Side-chain changes in a nanobody against Cupin

The target is Cupin, from Bacillota: MKKFVFKDYFHEPEGKISKRMLSKSDNVIAFVLNIAKGEILPGHTHLTSTLFLQVMEGNAKVITDGNETSLQVGELMQVEGPESLQVINCGEEVLRLFVTISPMGSEAFATDANV

The starting nanobody, numbered sequentially along its chain, is: EVQLVESGGGLVKPGGSLRLSCAASGFTSDIDIMAWFRQAPGKEREFVSAIYRDGTTYYADSVKGRFTISRDNAKNSLYLQMNSLRAEDTAVYYCAAQKLTVLGSEPLYWGQGTLVTVSS

This is the structural model for those sequences.
Amino acid sequence: MKKFVFKDYFHEPEGKISKRMLSKSDNVIAFVLNIAKGEILPGHTHLTSTLFLQVMEGNAKVITDGNETSLQVGELMQVEGPESLQVINCGEEVLRLFVTISPMGSEAFATDANV
Amino acid sequence: EVQLVESGGGLVKPGGSLRLSCAASGFTSDIDIMAWFRQAPGKEREFVSAIYRDGTTYYADSVKGRFTISRDNAKNSLYLQMNSLRAEDTAVYYCAAQKLTVLGSEPLYWGQGTLVTVSS
């Protein structure tokens, strides 16, 4: 059993986006994305996985296969592998997202990153 | 740019075997995942199998134990060994490739497809 405190993973982006891993395994990966004001997580897929996306702070505009919806604190989205996912920080602060992806897919997805 | 060309499709009897190939050309250093999809008449395209550059593989439940995906990174080629073929495996099979980043970006590149018909 491991306990995490989300705020320990709230990182100020050095550029546009900061990714901080909570947990990594073949079965599931979990991380926080920190998206600077006015920035965008570009459209992408996790072809072999199911993704869950939760807003912890801020406000997101989420686009899946061209369909737009808003996502705010207390709301969760499920995205299937073939679906394209794009996230726009439409708020005034850093957008903090909790993300799980199962299965991992690629080890490239399971690393800390600054973009 | 990546170009993908499938081959190896044809007519085969139920219970038979067939091996599909896909040759990748162009900027192949950009390829991290290669995959097979299929589309039967009147149905939506469905995932069959994928293989990552590191050799990790994934299969749709309907083909597990019967199909084996492999890739040759030196030849930039993808293969699908299909055994114990059934009528429901009849479809056009498409090769796909994707460049992945730490954020999961880049659209799929698609081949033109190769027809597999499983019939008595």
């Amino acid at each position: 059993m491991k306990k995490f405190v989300f705020k320990d993973y709230f990182h100020e982006p050095e550029g546009k986006i900061s990714k901080r891993m909570l947990s990594k395994s073949d079965n599931v990966i979990a991380f926080v994305l920190n998206i600077a004001k006015g920035e965008i997580l570009p459209g992408h897929t996790h072809l072999t996985s199911t993704l869950f996306l939760q807003v912890m702070e801020g406000n997101a505009k989420v686009i899946t296969d061209g369909n737009e919806t808003s996502l705010q604190v207390g709301e969760l989205m499920q995205v299937e592998g073939p679906e394209s996912l794009q996230v726009i920080n439409c708020g005034e602060e850093v957008l903090r997202l909790f993300v799980t992806i199962s299965p991992m897919g690629s080890e490239a997805f399971a690393t800390d990153a600054n973009v | 740019e990546v170009q993908l060309v499938e081959s190896g499709g044809g007519l085969v009897k139920p219970g038979g075997s067939l091996r599909l190939s896909c040759a990748a050309s162009g900027f192949t250093s950009d390829i991290d995942i290669m995959a097979w999809f299929r589309q039967a008449p009147g149905k939506e395209r469905e995932f069959v199998s994928a293989i990552y550059r590191d050799g990790t593989t994934y299969y749709a439940d309907s083909v597990k134990g019967r199909f084996t995906i492999s890739r040759d990174n030196a030849k930039n080629s993808l293969y699908l060994q299909m055994n114990s073929l059934r009528a429901e495996d009849t479809a056009v099979y498409y090769c796909a490739a994707q460049k992945l980043t730490v954020l999961g970006s880049e659209p799929l590149y698609w081949g033109q497809g190769t027809l597999v018909t499983v019939s008595s």

All structures here are computer models, and the effects on binding are predicted from them rather than measured.

What happens when the starting binder takes Y58->Q in CDR2 together with T101->V in CDR3? The pair ranks far lower. Y58 lies against target T48, P103 and G105 and hydrogen bonds to that glycine's backbone, while T101 only grazes target F109. The variant has no reliably modelled position on the target. Losing the aromatic ring is a plausible cause, but this trial cannot separate the two changes.

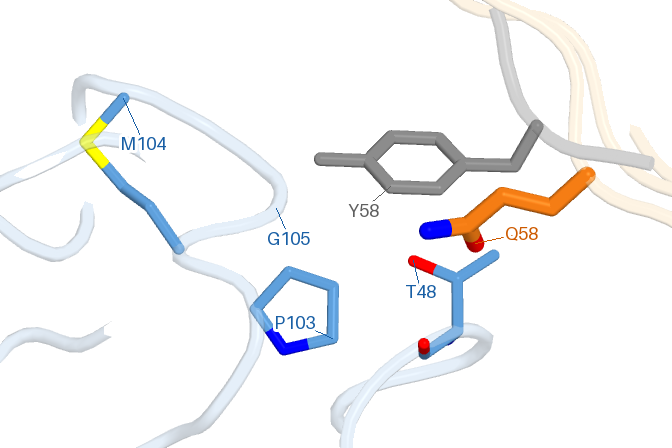
Binder Y58->Q is shown near target T48, P103 and G105, with the old side chain gray, the new one orange and target residues blue. Dashes in these pictures mark polar contacts in a single prediction; some don't hold up in repeat predictions, and the text doesn't count them.

How does Y52->P, also in CDR2, fare? The calculation disfavors it. The tyrosine hydrogen bonds to target T48 and rests against T48, G105 and S106, whereas the proline variant's placement is uncertain. Proline has neither the reach nor the hydroxyl, which probably explains the drop.

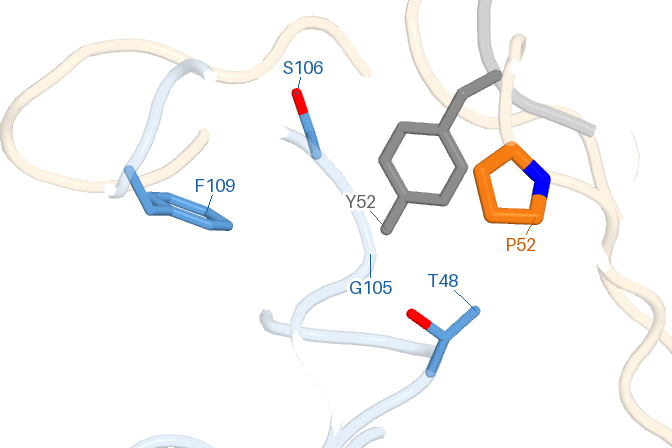
Binder Y52->P is shown with target T48, G105, S106 and F109.

What about A50->N in the same loop? It ranks far below the starting design. Alanine just brushes target T48, and with asparagine no dependable complex emerges. There may be too little room here for a larger, polar group.

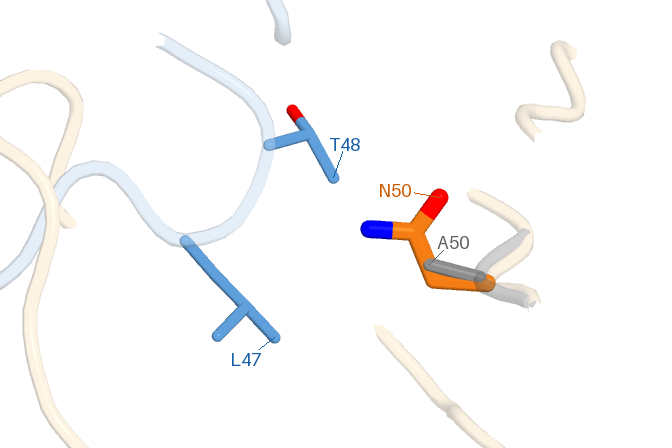
The A50->N variant is laid onto the earlier design's pose beside target L47 and T48.

And A35->W, in CDR1? This change is strongly disfavored. A35 makes only faint contact with target L47. Tryptophan could in principle cover a leucine well, but the variant cannot be placed with confidence, suggesting that the bulky rings do not fit.

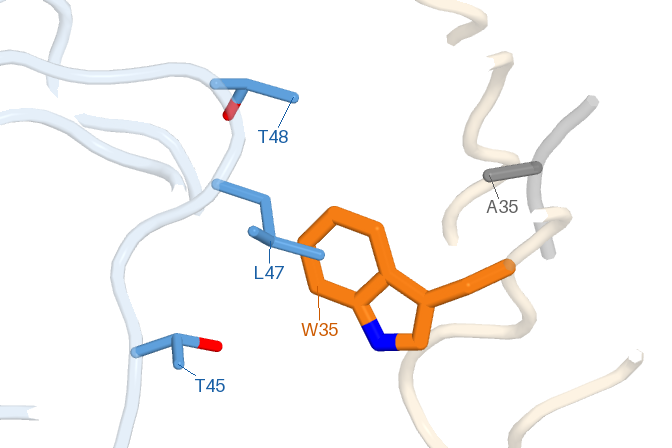
Binder A35->W appears beside target T45, L47 and T48.

What does L103->D do in CDR3? The design ranks much lower. The leucine nestles against target I17, L41 and V115, and its backbone hydrogen bonds to target H44. Aspartate's contacts cannot be trusted, but a charge among those hydrophobic side chains would be expected to shed water with little in return.

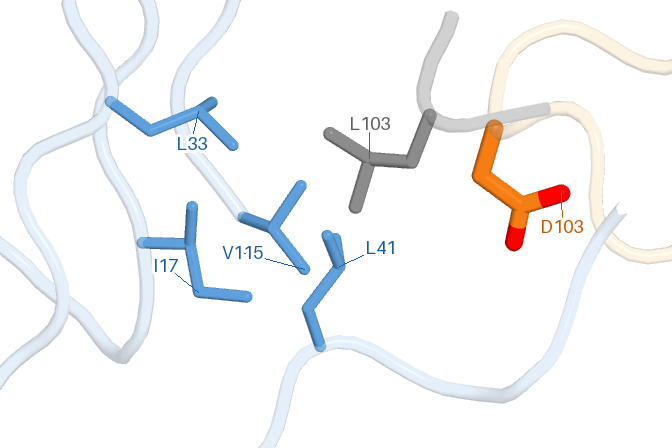
Binder L103->D is drawn among target I17, L33, L41 and V115.

How does the calculation treat T101->M in CDR3? It ranks the variant lower. Threonine scarcely reaches target F109, and the longer methionine leaves the binding arrangement unsettled. The contacts do not explain this result.

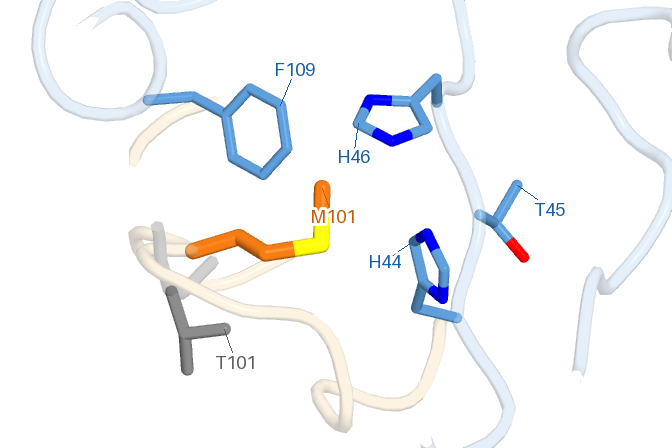
Binder T101->M is shown with target H44, T45, H46 and F109.

What if CDR3 takes L103->F and G104->A at once? The combination is disfavored, so the starting design remains the current lead. There, L103 occupies the hydrophobic patch and G104 skims target H44, T45, H46 and F109. The variant yields no convincing placement. Both changes add bulk close to the target, and either could be responsible.

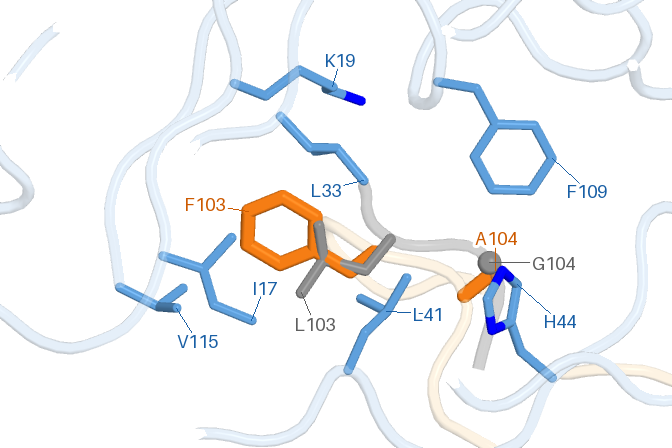
Binder L103->F and G104->A are shown with target residues including I17, L41, H44, F109 and V115.

What comes of pairing D30->S with I33->V in CDR1? This design ranks higher and becomes the current lead, carrying both changes forward. Position 30 has no lasting target contact before or after, and valine, like isoleucine, only brushes target L47. The backbone hydrogen bond from binder L103 to target H44 is actually lost. The contacts leave the gain unexplained, and neither change can claim it alone.

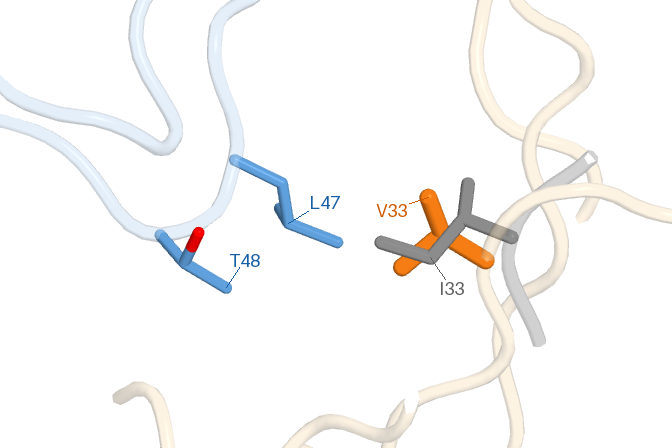
Binder I33->V appears next to target L47 and T48.

Where does Y52->R in CDR2 leave the design? It ranks far below the current lead. Tyrosine's hydrogen bond to target T48 and its fit against T48, G105 and S106 give way to a poorly defined complex. Arginine can donate hydrogen bonds, but a flexible, charged chain seems a poor substitute for the ring.

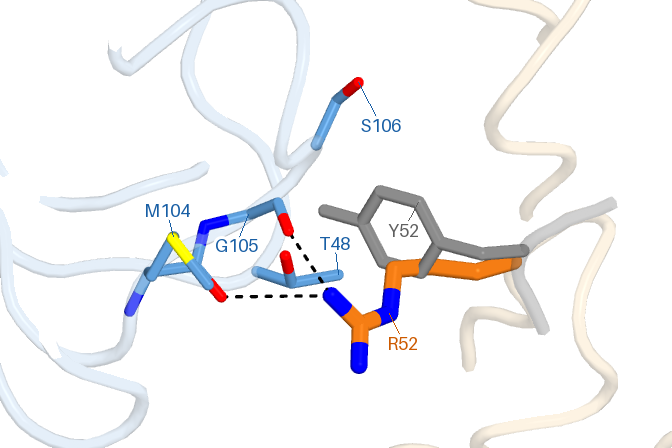
Binder Y52->R is drawn with target T48, M104, G105 and S106.

How about Y58->L in CDR2 with Q98->N in CDR3? Together they are heavily disfavored. In the current lead, Y58 rests on target T48 and P103, and Q98 hydrogen bonds to target T45; the variant's contacts are uncertain. Leucine lacks the flat ring, and asparagine holds its amide one carbon closer to the backbone, so either change might break a contact.

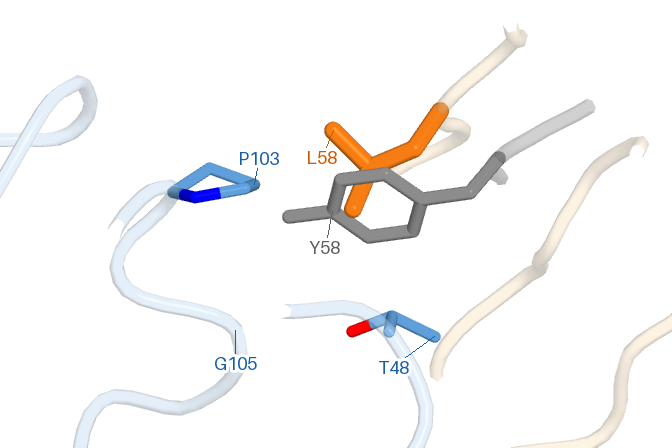
Binder Y58->L is shown beside target T48, P103 and G105.

What is the effect of K99->R in CDR3? The ranking is essentially unchanged, and lysine stays. Neither side chain keeps in touch with the target, and both are positively charged, which may be why the swap matters little. Binder Y58 regains contact with target G105, without evident benefit.

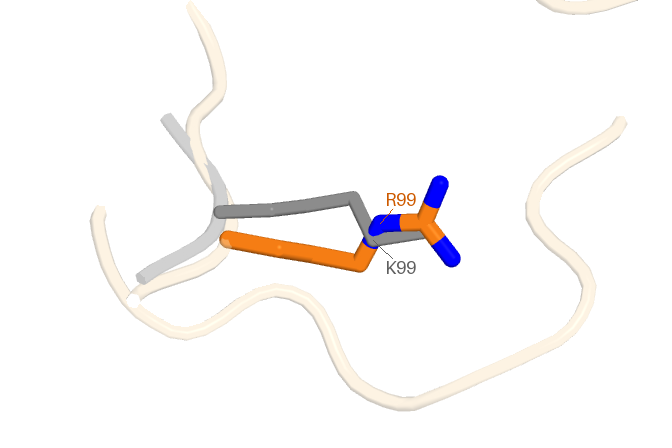
Binder K99->R is shown with no target residue near enough to draw.

And G104->D, further along CDR3? That design ranks lower. Glycine lightly touches target H44, H46 and F109, whereas aspartate merely grazes P42. Binder V33 settles against target L47, and binder L108 and W110 reach target P82, but binder L103 loses target L41. A side chain here may displace the loop at a cost the new contacts do not repay.

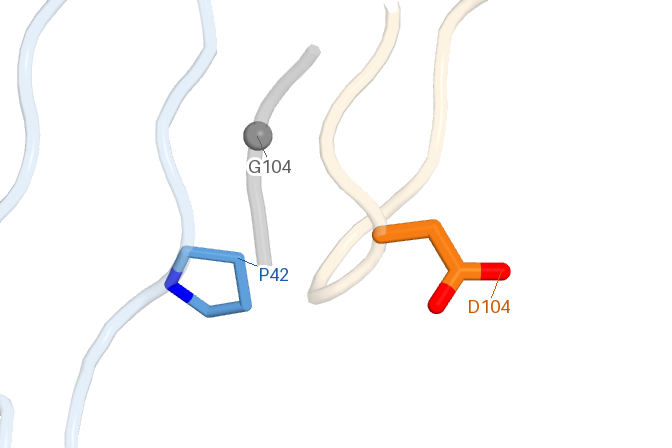
G104->D is shown near target P42, with the old binder laid onto the new pose.

What happens next door, with S105->G? The calculation strongly favors it, and it is kept in the current lead. Serine hydrogen bonds to the backbone of target T45; glycine makes that link through its own backbone, and the bond from binder L103 to target H44 returns. Glycine's small size and flexibility probably let the two main chains line up more closely.

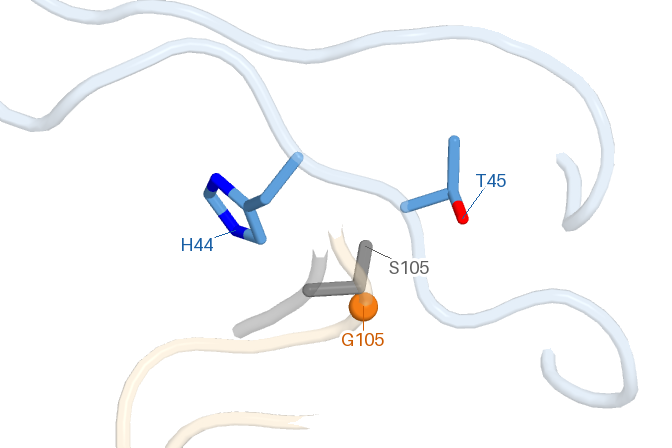
Binder S105->G appears with target H44 and T45.

How does V33->L in CDR1 compare? It ranks higher, and this variant takes over as the current lead. Valine only just reaches target L47, while leucine sits snugly against it. The longer side chain likely buries more hydrophobic surface. Shape seems to count too, since the original isoleucine, with the same atoms as leucine, made only glancing contact.

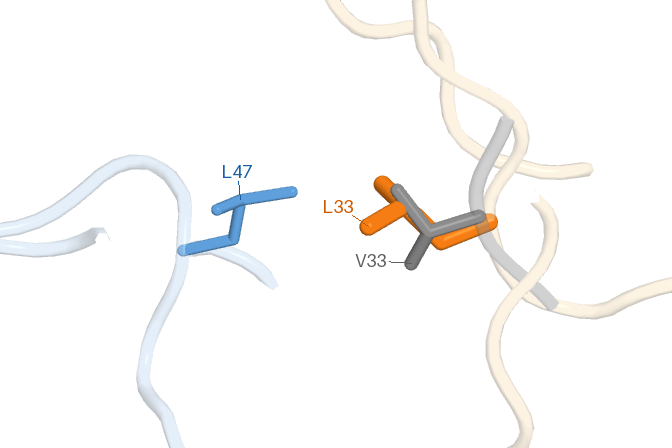
Binder V33->L is drawn beside target L47.

What follows from L103->Q in CDR3? The design falls far down the ranking. Leucine now contacts target L41 and V115. Glutamine keeps L41 and the backbone bond to target H44, and adds a backbone bond to H46, but loses V115. Taken with the aspartate trial, this suggests that hydrophobic fit matters more here than extra hydrogen bonding.

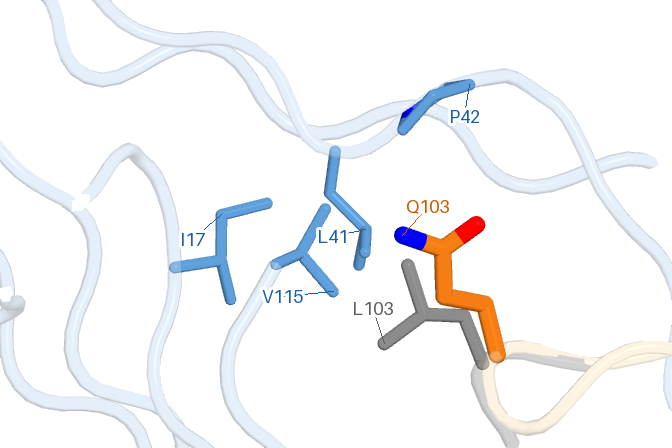
Binder L103->Q is shown among target I17, L41, P42 and V115.

What does the calculation make of Y52->D in CDR2? It disfavors the change by a wide margin. Tyrosine's contacts with target T48, G105 and S106 vanish, hydrogen bond included, and binder Y58 also loses target P103. Aspartate is apparently too short and too polar to cover this surface.

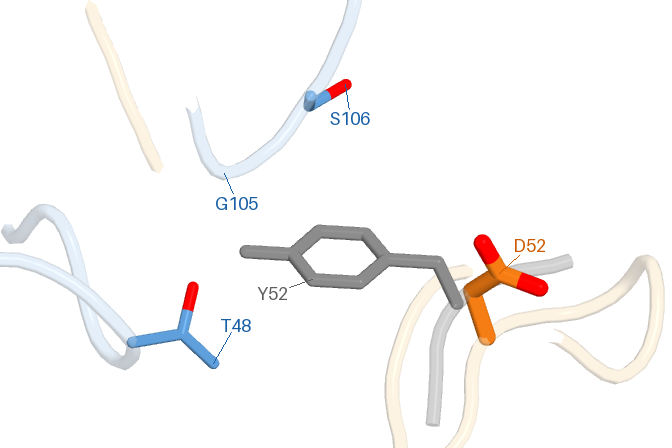
Binder Y52->D appears with target T48, G105 and S106.

How does Y52->R fare now that the binder carries G105 and L33? Again it ranks far lower. Arginine lies against target G105 and S106 and hydrogen bonds to that glycine's backbone, but gives up T48. Binder L33 gains target T48 and binder L103 gains target I17, while binder Y58 loses target P103 and the backbone bond to target H44 disappears. All the replacements at position 52 fit the idea that tyrosine's hold on T48 matters.

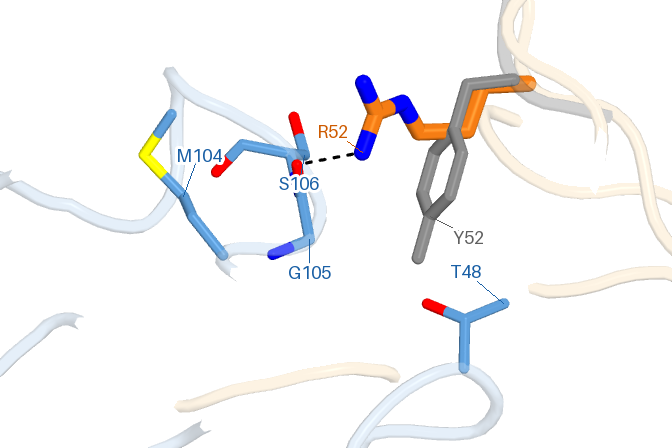
Binder Y52->R is shown alongside target T48, M104, G105 and S106.

And what of Y58->E in CDR2? It ranks lower and is not kept. Tyrosine spans target T48 and P103, while glutamate retains only T48. Aromatic rings stack well on proline, and a charged carboxylate probably cannot fill that role.

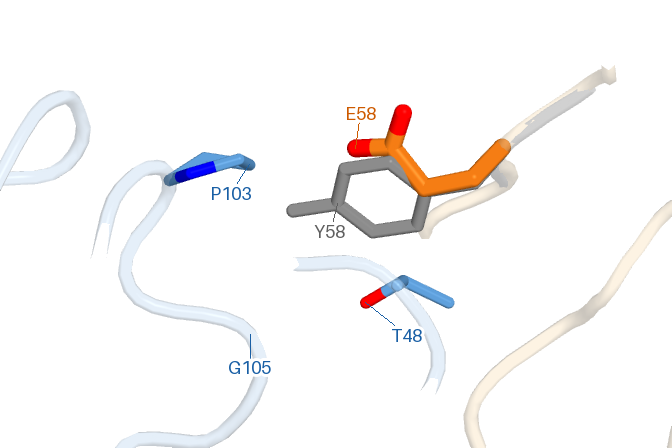
Binder Y58->E is drawn with target T48, P103 and G105.

The best design overall carries D30->S, I33->L (by way of valine) and S105->G. It ranks far above the start, and its interface is predicted with confidence.

Its sequence is: EVQLVESGGGLVKPGGSLRLSCAASGFTSSIDLMAWFRQAPGKEREFVSAIYRDGTTYYADSVKGRFTISRDNAKNSLYLQMNSLRAEDTAVYYCAAQKLTVLGGEPLYWGQGTLVTVSS

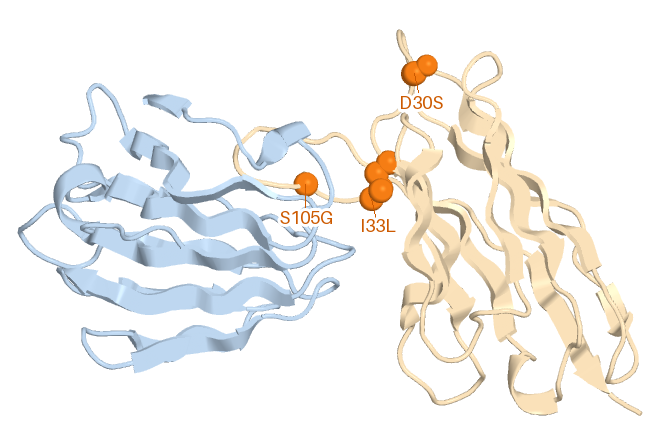
The final complex shows the target in pale blue and the binder in pale orange, with side chains that differ from the start as orange spheres.

What, then, does this target want from a binder? In CDR2, the predictions favor tyrosines: Y52 hydrogen bonding to target T48 and covering G105 and S106, and Y58 spanning target T48 and P103. Around target L47 they favor hydrophobic side chains, with binder L33 joining the framework residues F37 and F47.

In CDR3, they favor leucine at 103 against target L41 and V115, and glycines at 104 and 105, in a stretch whose backbone bonds to target H44 and T45. Binder Q98 also hydrogen bonds to target T45, L100 meets target F109, and V102 touches target A113 while its backbone bonds to target K19, though no trial isolates these positions.

The predictions argue against replacing either tyrosine, putting polar or charged side chains at binder position 103, and adding bulk at 35, 50, 101 or 104. Extra contacts alone are no guarantee of a higher rank: the favored design keeps the aromatic and hydrophobic contacts at 52, 58 and 103 and lets the CDR3 backbone meet the target's.